# Side-chain substitutions in an antibody Fv modelled against a Rhodococcus single-stranded DNA-binding protein

The starting design was an antibody Fv that sat mainly against a helix of its target, a single-stranded DNA-binding protein from Rhodococcus. All structures and outcomes were computed, and none was measured in the laboratory.

Target sequence: MALANLSGKGFIIGEIELKFIGDRPVANFPVAFNKDKKNESTGQWEKDKSAVIRCAAWGPLAEFVKENFDAKTEIELSGEFYIRPYEKDGETRQSAELTVRTVSSPIPKRKSNNDAPADPWGSA

Starting design: VH: EVQLQQSGAELVRAGSSVKMSCKASGYTFTNYAINWVKQRPGQGLEWIGYIYPGNGNTKYNEKFKGKTTLTVDKSSSTAYMQLRSLTSEDSAVYFCARAYFQYGTSALDYWGQGTTLTVSS VL: DIQMTQTTSSLSASLGDRVTISCRASQDIDDNVNWYQQKPDGTVSLLIYYASDLQSGVPSRFSGSGSGTDYSLTISNLEQEDIATYFCQQAFVYPFTFGGGTKLEIK

This is the structural model for those sequences.
Amino acid sequence: MALANLSGKGFIIGEIELKFIGDRPVANFPVAFNKDKKNESTGQWEKDKSAVIRCAAWGPLAEFVKENFDAKTEIELSGEFYIRPYEKDGETRQSAELTVRTVSSPIPKRKSNNDAPADPWGSA
Amino acid sequence: EVQLQQSGAELVRAGSSVKMSCKASGYTFTNYAINWVKQRPGQGLEWIGYIYPGNGNTKYNEKFKGKTTLTVDKSSSTAYMQLRSLTSEDSAVYFCARAYFQYGTSALDYWGQGTTLTVSS
Amino acid sequence: DIQMTQTTSSLSASLGDRVTISCRASQDIDDNVNWYQQKPDGTVSLLIYYASDLQSGVPSRFSGSGSGTDYSLTISNLEQEDIATYFCQQAFVYPFTFGGGTKLEIK
């Protein structure tokens, strides 16, 4: 028995929280996955579907992500997906969670927009 | 094809410094950390540290802090390692290797050919 | 720091043999182990990552196994080109550490 695997290219959209459980670091960060579509009437691109998933990275990856990325960083990742229920304001809510297994920095295609909000050099 | 081409062998005197290079090609240099590994003759491998060319950040094995400095030149896709205050303990082959993360860990998926350093008294 | 131990420093086998190289971690590393091959000319390449995943371009006669603290690299149908030194490496926490290596020779 195993949880579902999820993979995709998205953007880190919030602060990366690094903490230690014993000697092992964990980084928590939200990633947005968006799909755009072309509007038939205007010819302009608009957001079609989106998901925000709360990612957790462990070990050396956690430290690497915290030290080297921030919000707007584009990231390609895969991992183990699950839904975690939690209580807030007397209501049960659902959190989409991903335990990260693999990470790479996406390489922009020659035709892609280099104005992407994630720029590995740009925070300096 | 990913390649890491390292600079040639070095023979240097004890007490001096040396700087060796690792030129990357076949991939986007700024997207992957470059790790450095030391191998003494007939011995195992020691991880020295990494540099992330995207922002220039480094992480060092504590054993090598004070001995080594890692830098990059993004315009030439080249990583550098400087070793200072050389002793015979620094005589080794030094590798650069590209890091690729798997399951929250790092694998060194492409290695340079190594640079042999010999330190003479 | 996590100590990685390869108790066998040298191993001789015949062509066509099945060879197993062992590696033990000083603590549970949750499959965060990689295997590297260093040829006699000094070149190093990744064989196996995450205990059992085969790197692209590596012959299928190489396989990895194990869990917890105990891991193994297996070479089935040993070939002449497999003469090399094999290193395990933990990637569970910094600093990364390597086993002492196992030199494989053909007898």

Binder residues carry the prefix H: (heavy) or L: (light), and target residues have none. Numbering is sequential along each chain.

H:A33, H:Y50, H:Y52 and H:F101 surrounded F64 on the helix, while L:Y94 and L:F96 covered P60. H:Y50, H:N55 and H:N57 supplied hydrogen bonds around E67 and N68, and H:K59 formed salt bridges with E63 and E67. Each mutant was built from and compared with the best design so far, termed the reference.

## 1. Position L:94

For predicted binding, Y to R at position L:94 was harmful. The tyrosine had rested against P60 and E63, and the mutant could not be placed reliably. A flexible, charged arginine probably replaced the ring poorly against proline.

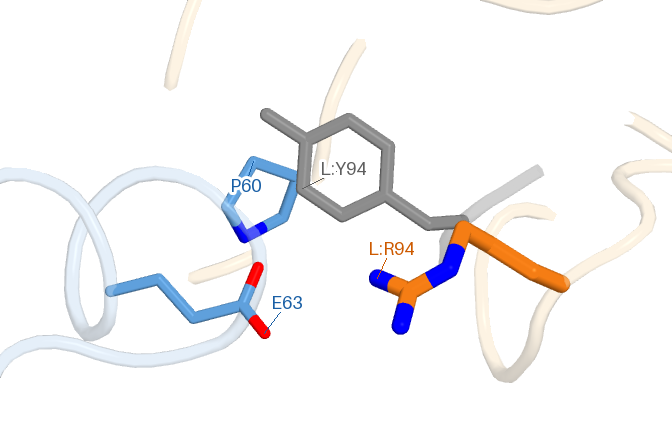
Y to R at position L:94 beside P60 and E63, with the old side chain gray, the new one orange and target residues blue. Each close-up shows one of several predicted models, with close polar atoms joined by dashes; the text goes by what most predictions agree on, which may be fewer bonds.

## 2. Positions H:28 and H:59

The binder was altered by T to F at position H:28 and K to A at position H:59, and its modelled grip loosened. No dependable pose emerged. H:T28 had lacked a steady contact, whereas H:K59 had paired with E63 and E67. Losing that positive charge was a plausible cause, though not an isolated one.

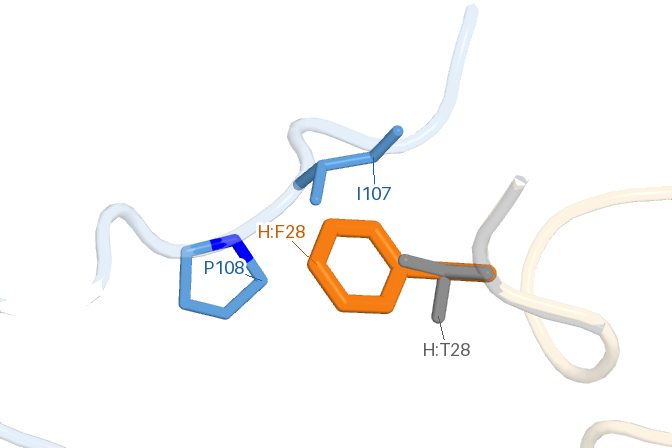
T to F at position H:28 near I107 and P108, with the mutant laid onto the earlier pose.

## 3. Positions H:103 and H:107

With Y to K at position H:103 and A to T at position H:107, the binder was predicted to bind more strongly, and both were kept. H:Y103 had packed against R101 and shared a backbone hydrogen bond with it, whereas H:K103 only grazed it. Neither residue at H:107 touched the target steadily, so the contacts did not explain the gain.

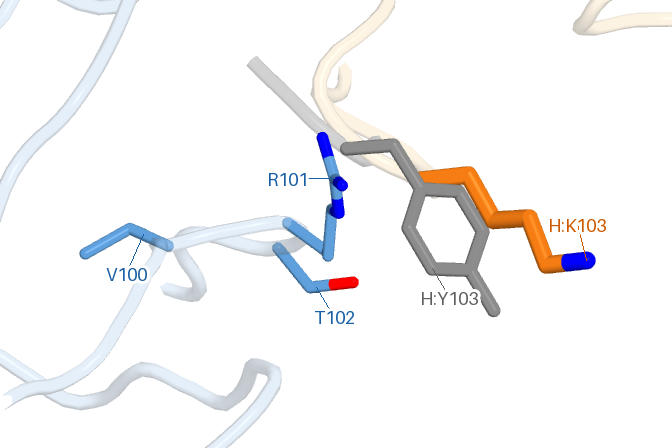
Y to K at position H:103 with V100, R101 and T102.

## 4. Position H:57

The mutant with N to A at position H:57 seemed, in the model, to bind less strongly than the reference. The asparagine had hydrogen-bonded to the E67 backbone, whereas alanine merely brushed E67 and N68. H:Y50 also lost its bond to N68, suggesting that the amide supported a wider polar network.

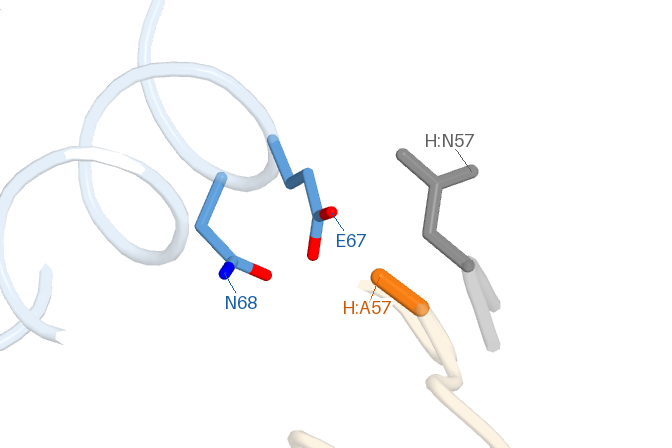
N to A at position H:57 with E67 and N68.

## 5. Positions H:102 and L:93

Q to N at position H:102 and V to R at position L:93 raised predicted binding potency, and this mutant became the reference. H:102 stayed in marginal contact with R101. L:V93 had scarcely reached D23 and P60, but the longer, positive arginine formed a salt bridge with D23. That pairing may have helped, although the substitutions were not tested separately.

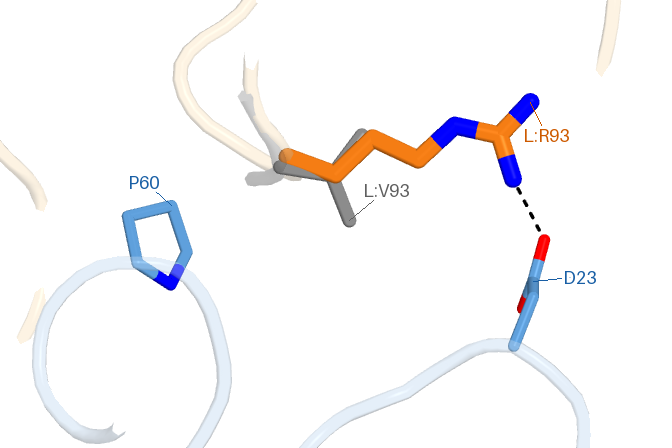
V to R at position L:93 with D23 and P60.

## 6. Positions H:31 and H:102

Against the reference, the mutant with N to Y at both positions H:31 and H:102 lost on computed affinity. Glancing contacts became packing, with H:Y31 on S104 and S105 and H:Y102 on R101, and H:Y52 reached F69. However, H:G104 lost its backbone hydrogen bond with R101, which perhaps outweighed the added contact.

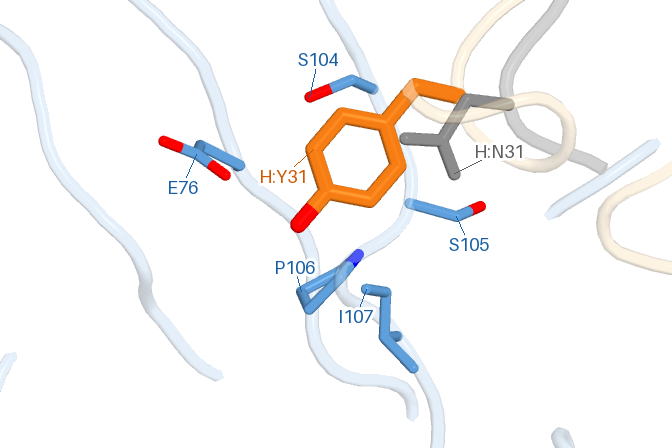
N to Y at position H:31 with E76 and S104 through I107.

## 7. Positions H:28 and H:101

For predicted binding, T to I at position H:28 with F to G at position H:101 was very harmful. In the reference, H:T28 lay against I107 and H:F101 covered P60, L61 and F64, but the mutant had no reliable pose. Glycine probably left this hydrophobic patch uncovered and made the loop more flexible, though H:I28 may also have contributed.

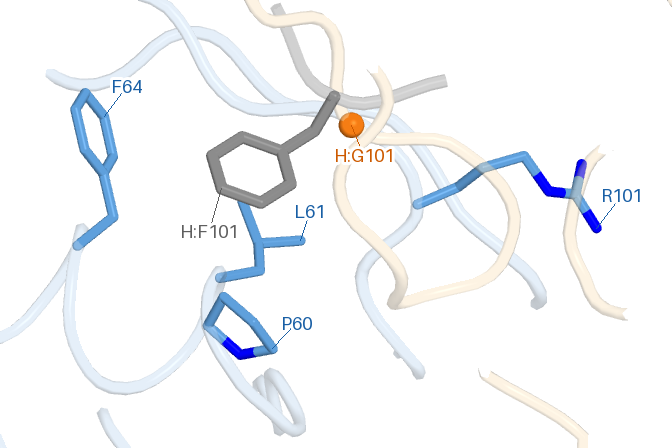
F to G at position H:101 with P60, L61, F64 and R101.

## 8. Position H:55

N to S at position H:55 tightened the modelled grip and was carried forward. Serine gave up the asparagine's hydrogen bond to the N68 backbone, but kept one to the side chain and packed against that residue. H:Y52 gained packing with F69 and S105, and H:N31 with S104. The shorter polar side chain may have let its neighbors settle closer.

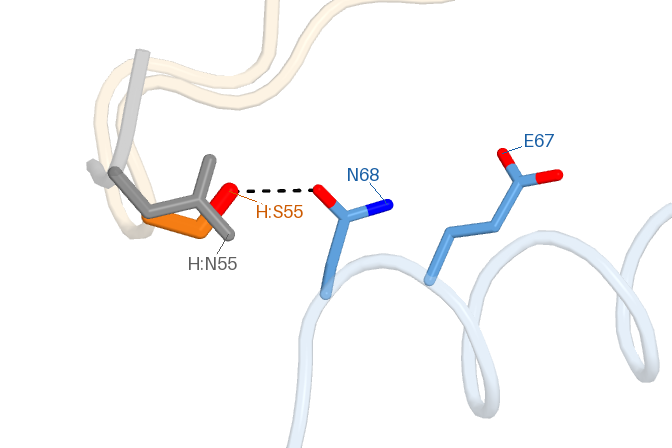
N to S at position H:55 with E67 and N68.

## 9. Position H:50

With Y to S at position H:50, the binder was expected to bind less strongly. Tyrosine had lain against F64 and hydrogen-bonded to E67 and N68, whereas serine made no lasting contact, presumably because it was too short. The pose shifted, and H:K103 gained a backbone hydrogen bond with R101 while H:T28 left I107.

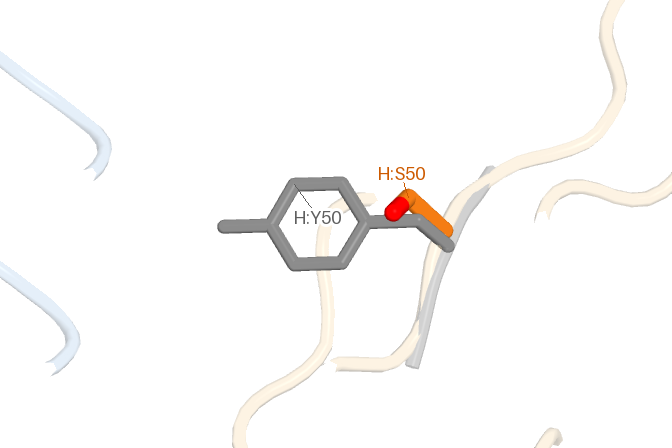
Y to S at position H:50, with the old binder laid onto the new pose.

## 10. Positions H:55 and L:30

The mutant with S to A at position H:55 and D to S at position L:30 appeared, by computation, to bind far less strongly. H:A55 still touched N68 but could not hydrogen-bond to it, and L:S30 lost the aspartate's salt bridge with R24. The binder moved, separating H:T28 from I107 and H:Y52 from S105. Either polar loss could have been responsible.

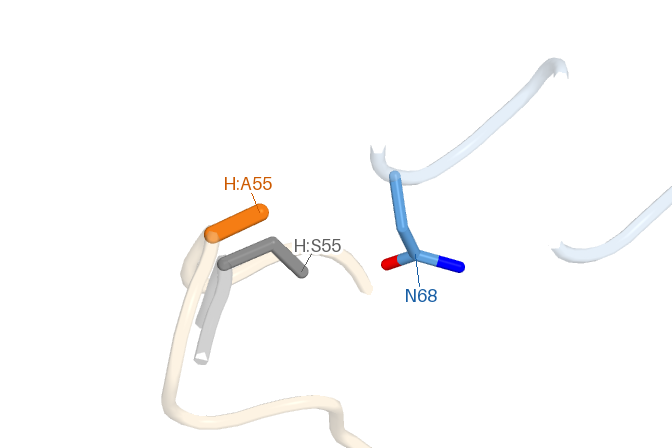
S to A at position H:55 with N68.

## 11. Positions H:55 and H:57

S to N at position H:55 and N to K at position H:57 left predicted potency far below that of the reference. H:N55 regained its bond to the N68 backbone, and H:K57 preserved the one to the E67 backbone, so the contacts offered no clear explanation. Asparagine had already fared worse than serine at H:55, and the lysine may have added to the cost.

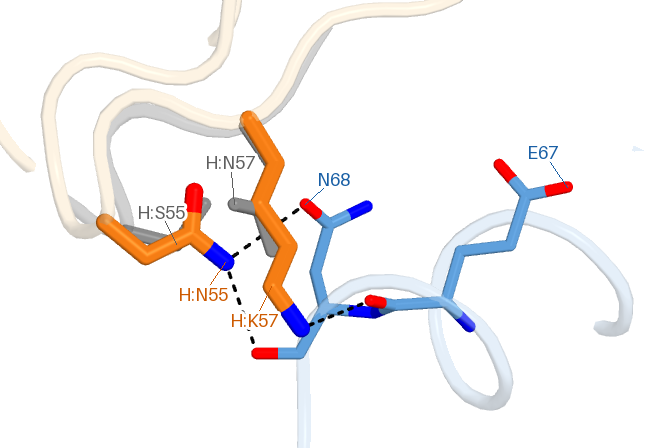
S to N at position H:55 and N to K at position H:57 near E67 and N68, with the old binder laid onto the new pose.

## 12. Positions H:50 and L:91

The mutant with Y to V at position H:50 and A to M at position L:91 lost heavily on computed affinity. Its placement was uncertain. Valine lacked the ring and hydroxyl that had engaged F64, E67 and N68, and methionine may have crowded P60, which L:A91 had only skimmed.

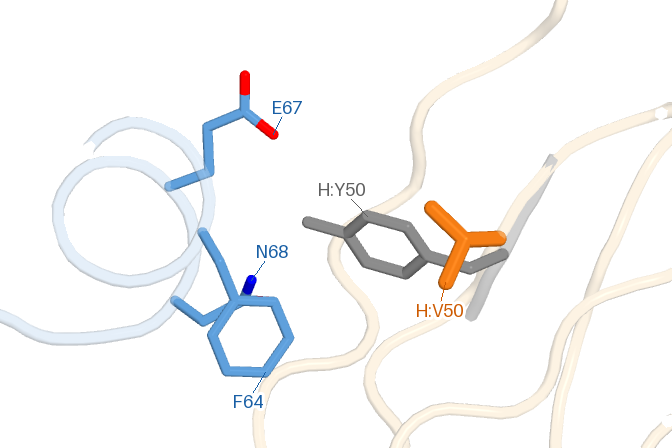
Y to V at position H:50 near F64, E67 and N68, with the mutant laid onto the earlier pose.

## 13. Positions H:28 and H:31

For predicted binding, T to V at position H:28 with N to K at position H:31 was beneficial, and both entered the reference. H:V28 maintained the contact with I107. H:K31 stayed against S104, reached I107 and formed a salt bridge with E76. New hydrogen bonds joined H:Y52 to S105 and the H:F101 backbone to T102. Both charge pairing and nonpolar packing around I107 plausibly contributed.

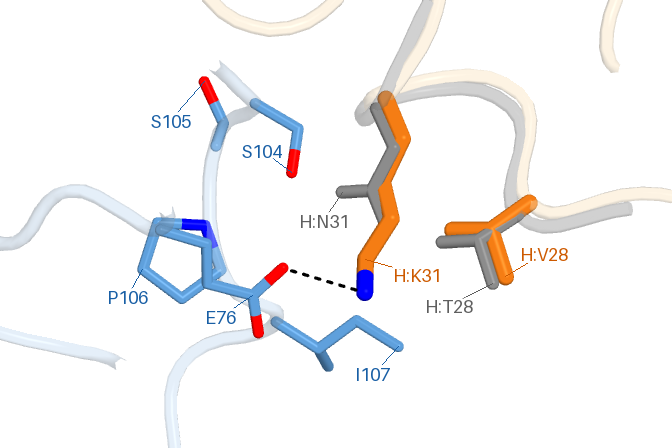
N to K at position H:31 and T to V at position H:28 with E76 and S104 through I107.

## 14. Positions H:55 and L:96

The binder was altered by S to K at position H:55 and F to W at position L:96, and its modelled grip loosened greatly. H:K55 traded the N68 contacts for a salt bridge with D70, while L:W96 remained on P60. H:K59 lost its pairing with E63, and H:F101 its backbone bond to T102. The new salt bridge apparently could not offset these losses.

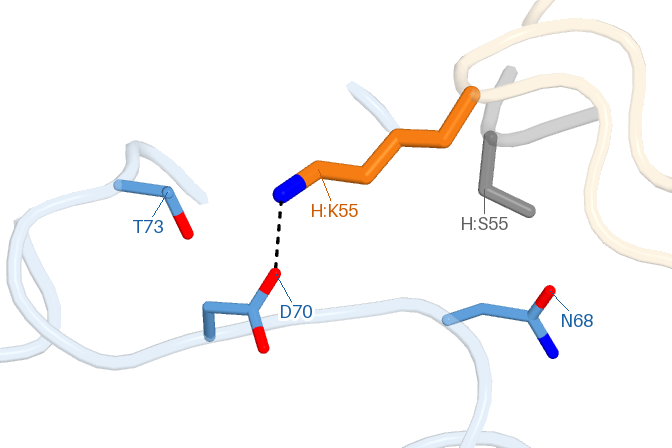
S to K at position H:55 with N68, D70 and T73.

## 15. Positions H:52 and H:101

With Y to W at position H:52 and F to W at position H:101, the binder was predicted to bind less strongly. H:W52 kept most contacts and gained S104, but lost F69 and the hydrogen bond to the S105 backbone. H:W101 still covered P60, L61 and F64, but packed against T102 instead of hydrogen-bonding to it. H:S55 also lost its packing with N68, suggesting that the larger rings disturbed a close fit.

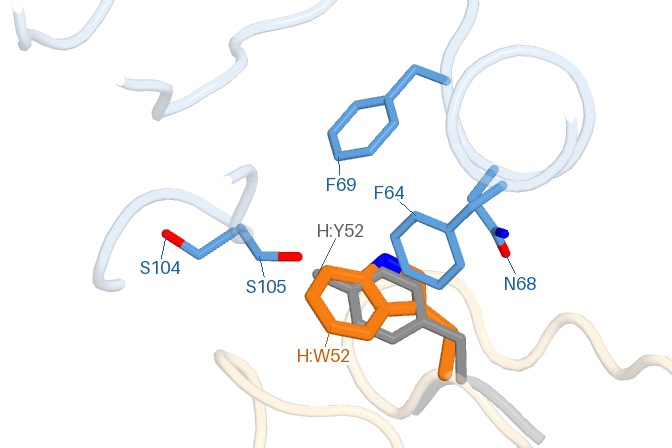
Y to W at position H:52 with F64, N68, F69, S104 and S105.

## Final design and target preferences

Mutant 13 was the best design overall, with a confidently modelled interface and far better predicted binding than the start. It had acquired H:V28, H:K31, H:S55, H:N102, H:K103, H:T107 and L:R93.

Final design: VH: EVQLQQSGAELVRAGSSVKMSCKASGYVFTKYAINWVKQRPGQGLEWIGYIYPGSGNTKYNEKFKGKTTLTVDKSSSTAYMQLRSLTSEDSAVYFCARAYFNKGTSTLDYWGQGTTLTVSS VL: DIQMTQTTSSLSASLGDRVTISCRASQDIDDNVNWYQQKPDGTVSLLIYYASDLQSGVPSRFSGSGSGTDYSLTISNLEQEDIATYFCQQAFRYPFTFGGGTKLEIK

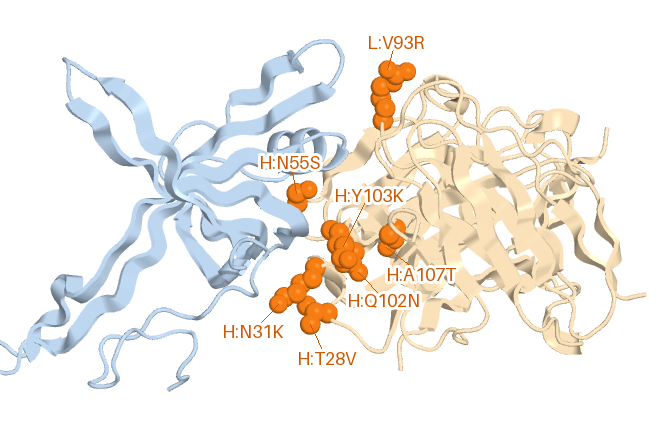
The final complex, with the target pale blue, the binder pale orange and side chains that differ from the start as orange spheres.

The predictions favored aromatic cover over P60, L61 and F64, supplied by H:Y50, H:Y52, H:F101, L:Y94 and L:F96. Beside E67 and N68 they favored compact hydrogen-bonding side chains, namely serine at H:55 and asparagine at H:57. Positive charges faced the surrounding acidic residues, with H:K59 at E63 and E67, L:R93 at D23 and H:K31 at E76. H:Y100 and the backbones of H:F101 and H:G104 held the strand at R101 and T102, while the nonpolar H:V28 met I107.

The predictions disfavored shrinking H:Y50, removing the H:N57 amide and replacing L:Y94 with arginine. Paired substitutions, which gave less direct evidence, also argued against glycine at H:101, tryptophan at H:52 and H:101, tyrosine at H:31 and H:102, lysine at H:55 or H:57, and removing the H:S55 hydroxyl or the charge of H:K59 or L:D30. Added contacts were generally favored when the existing polar network survived alongside them.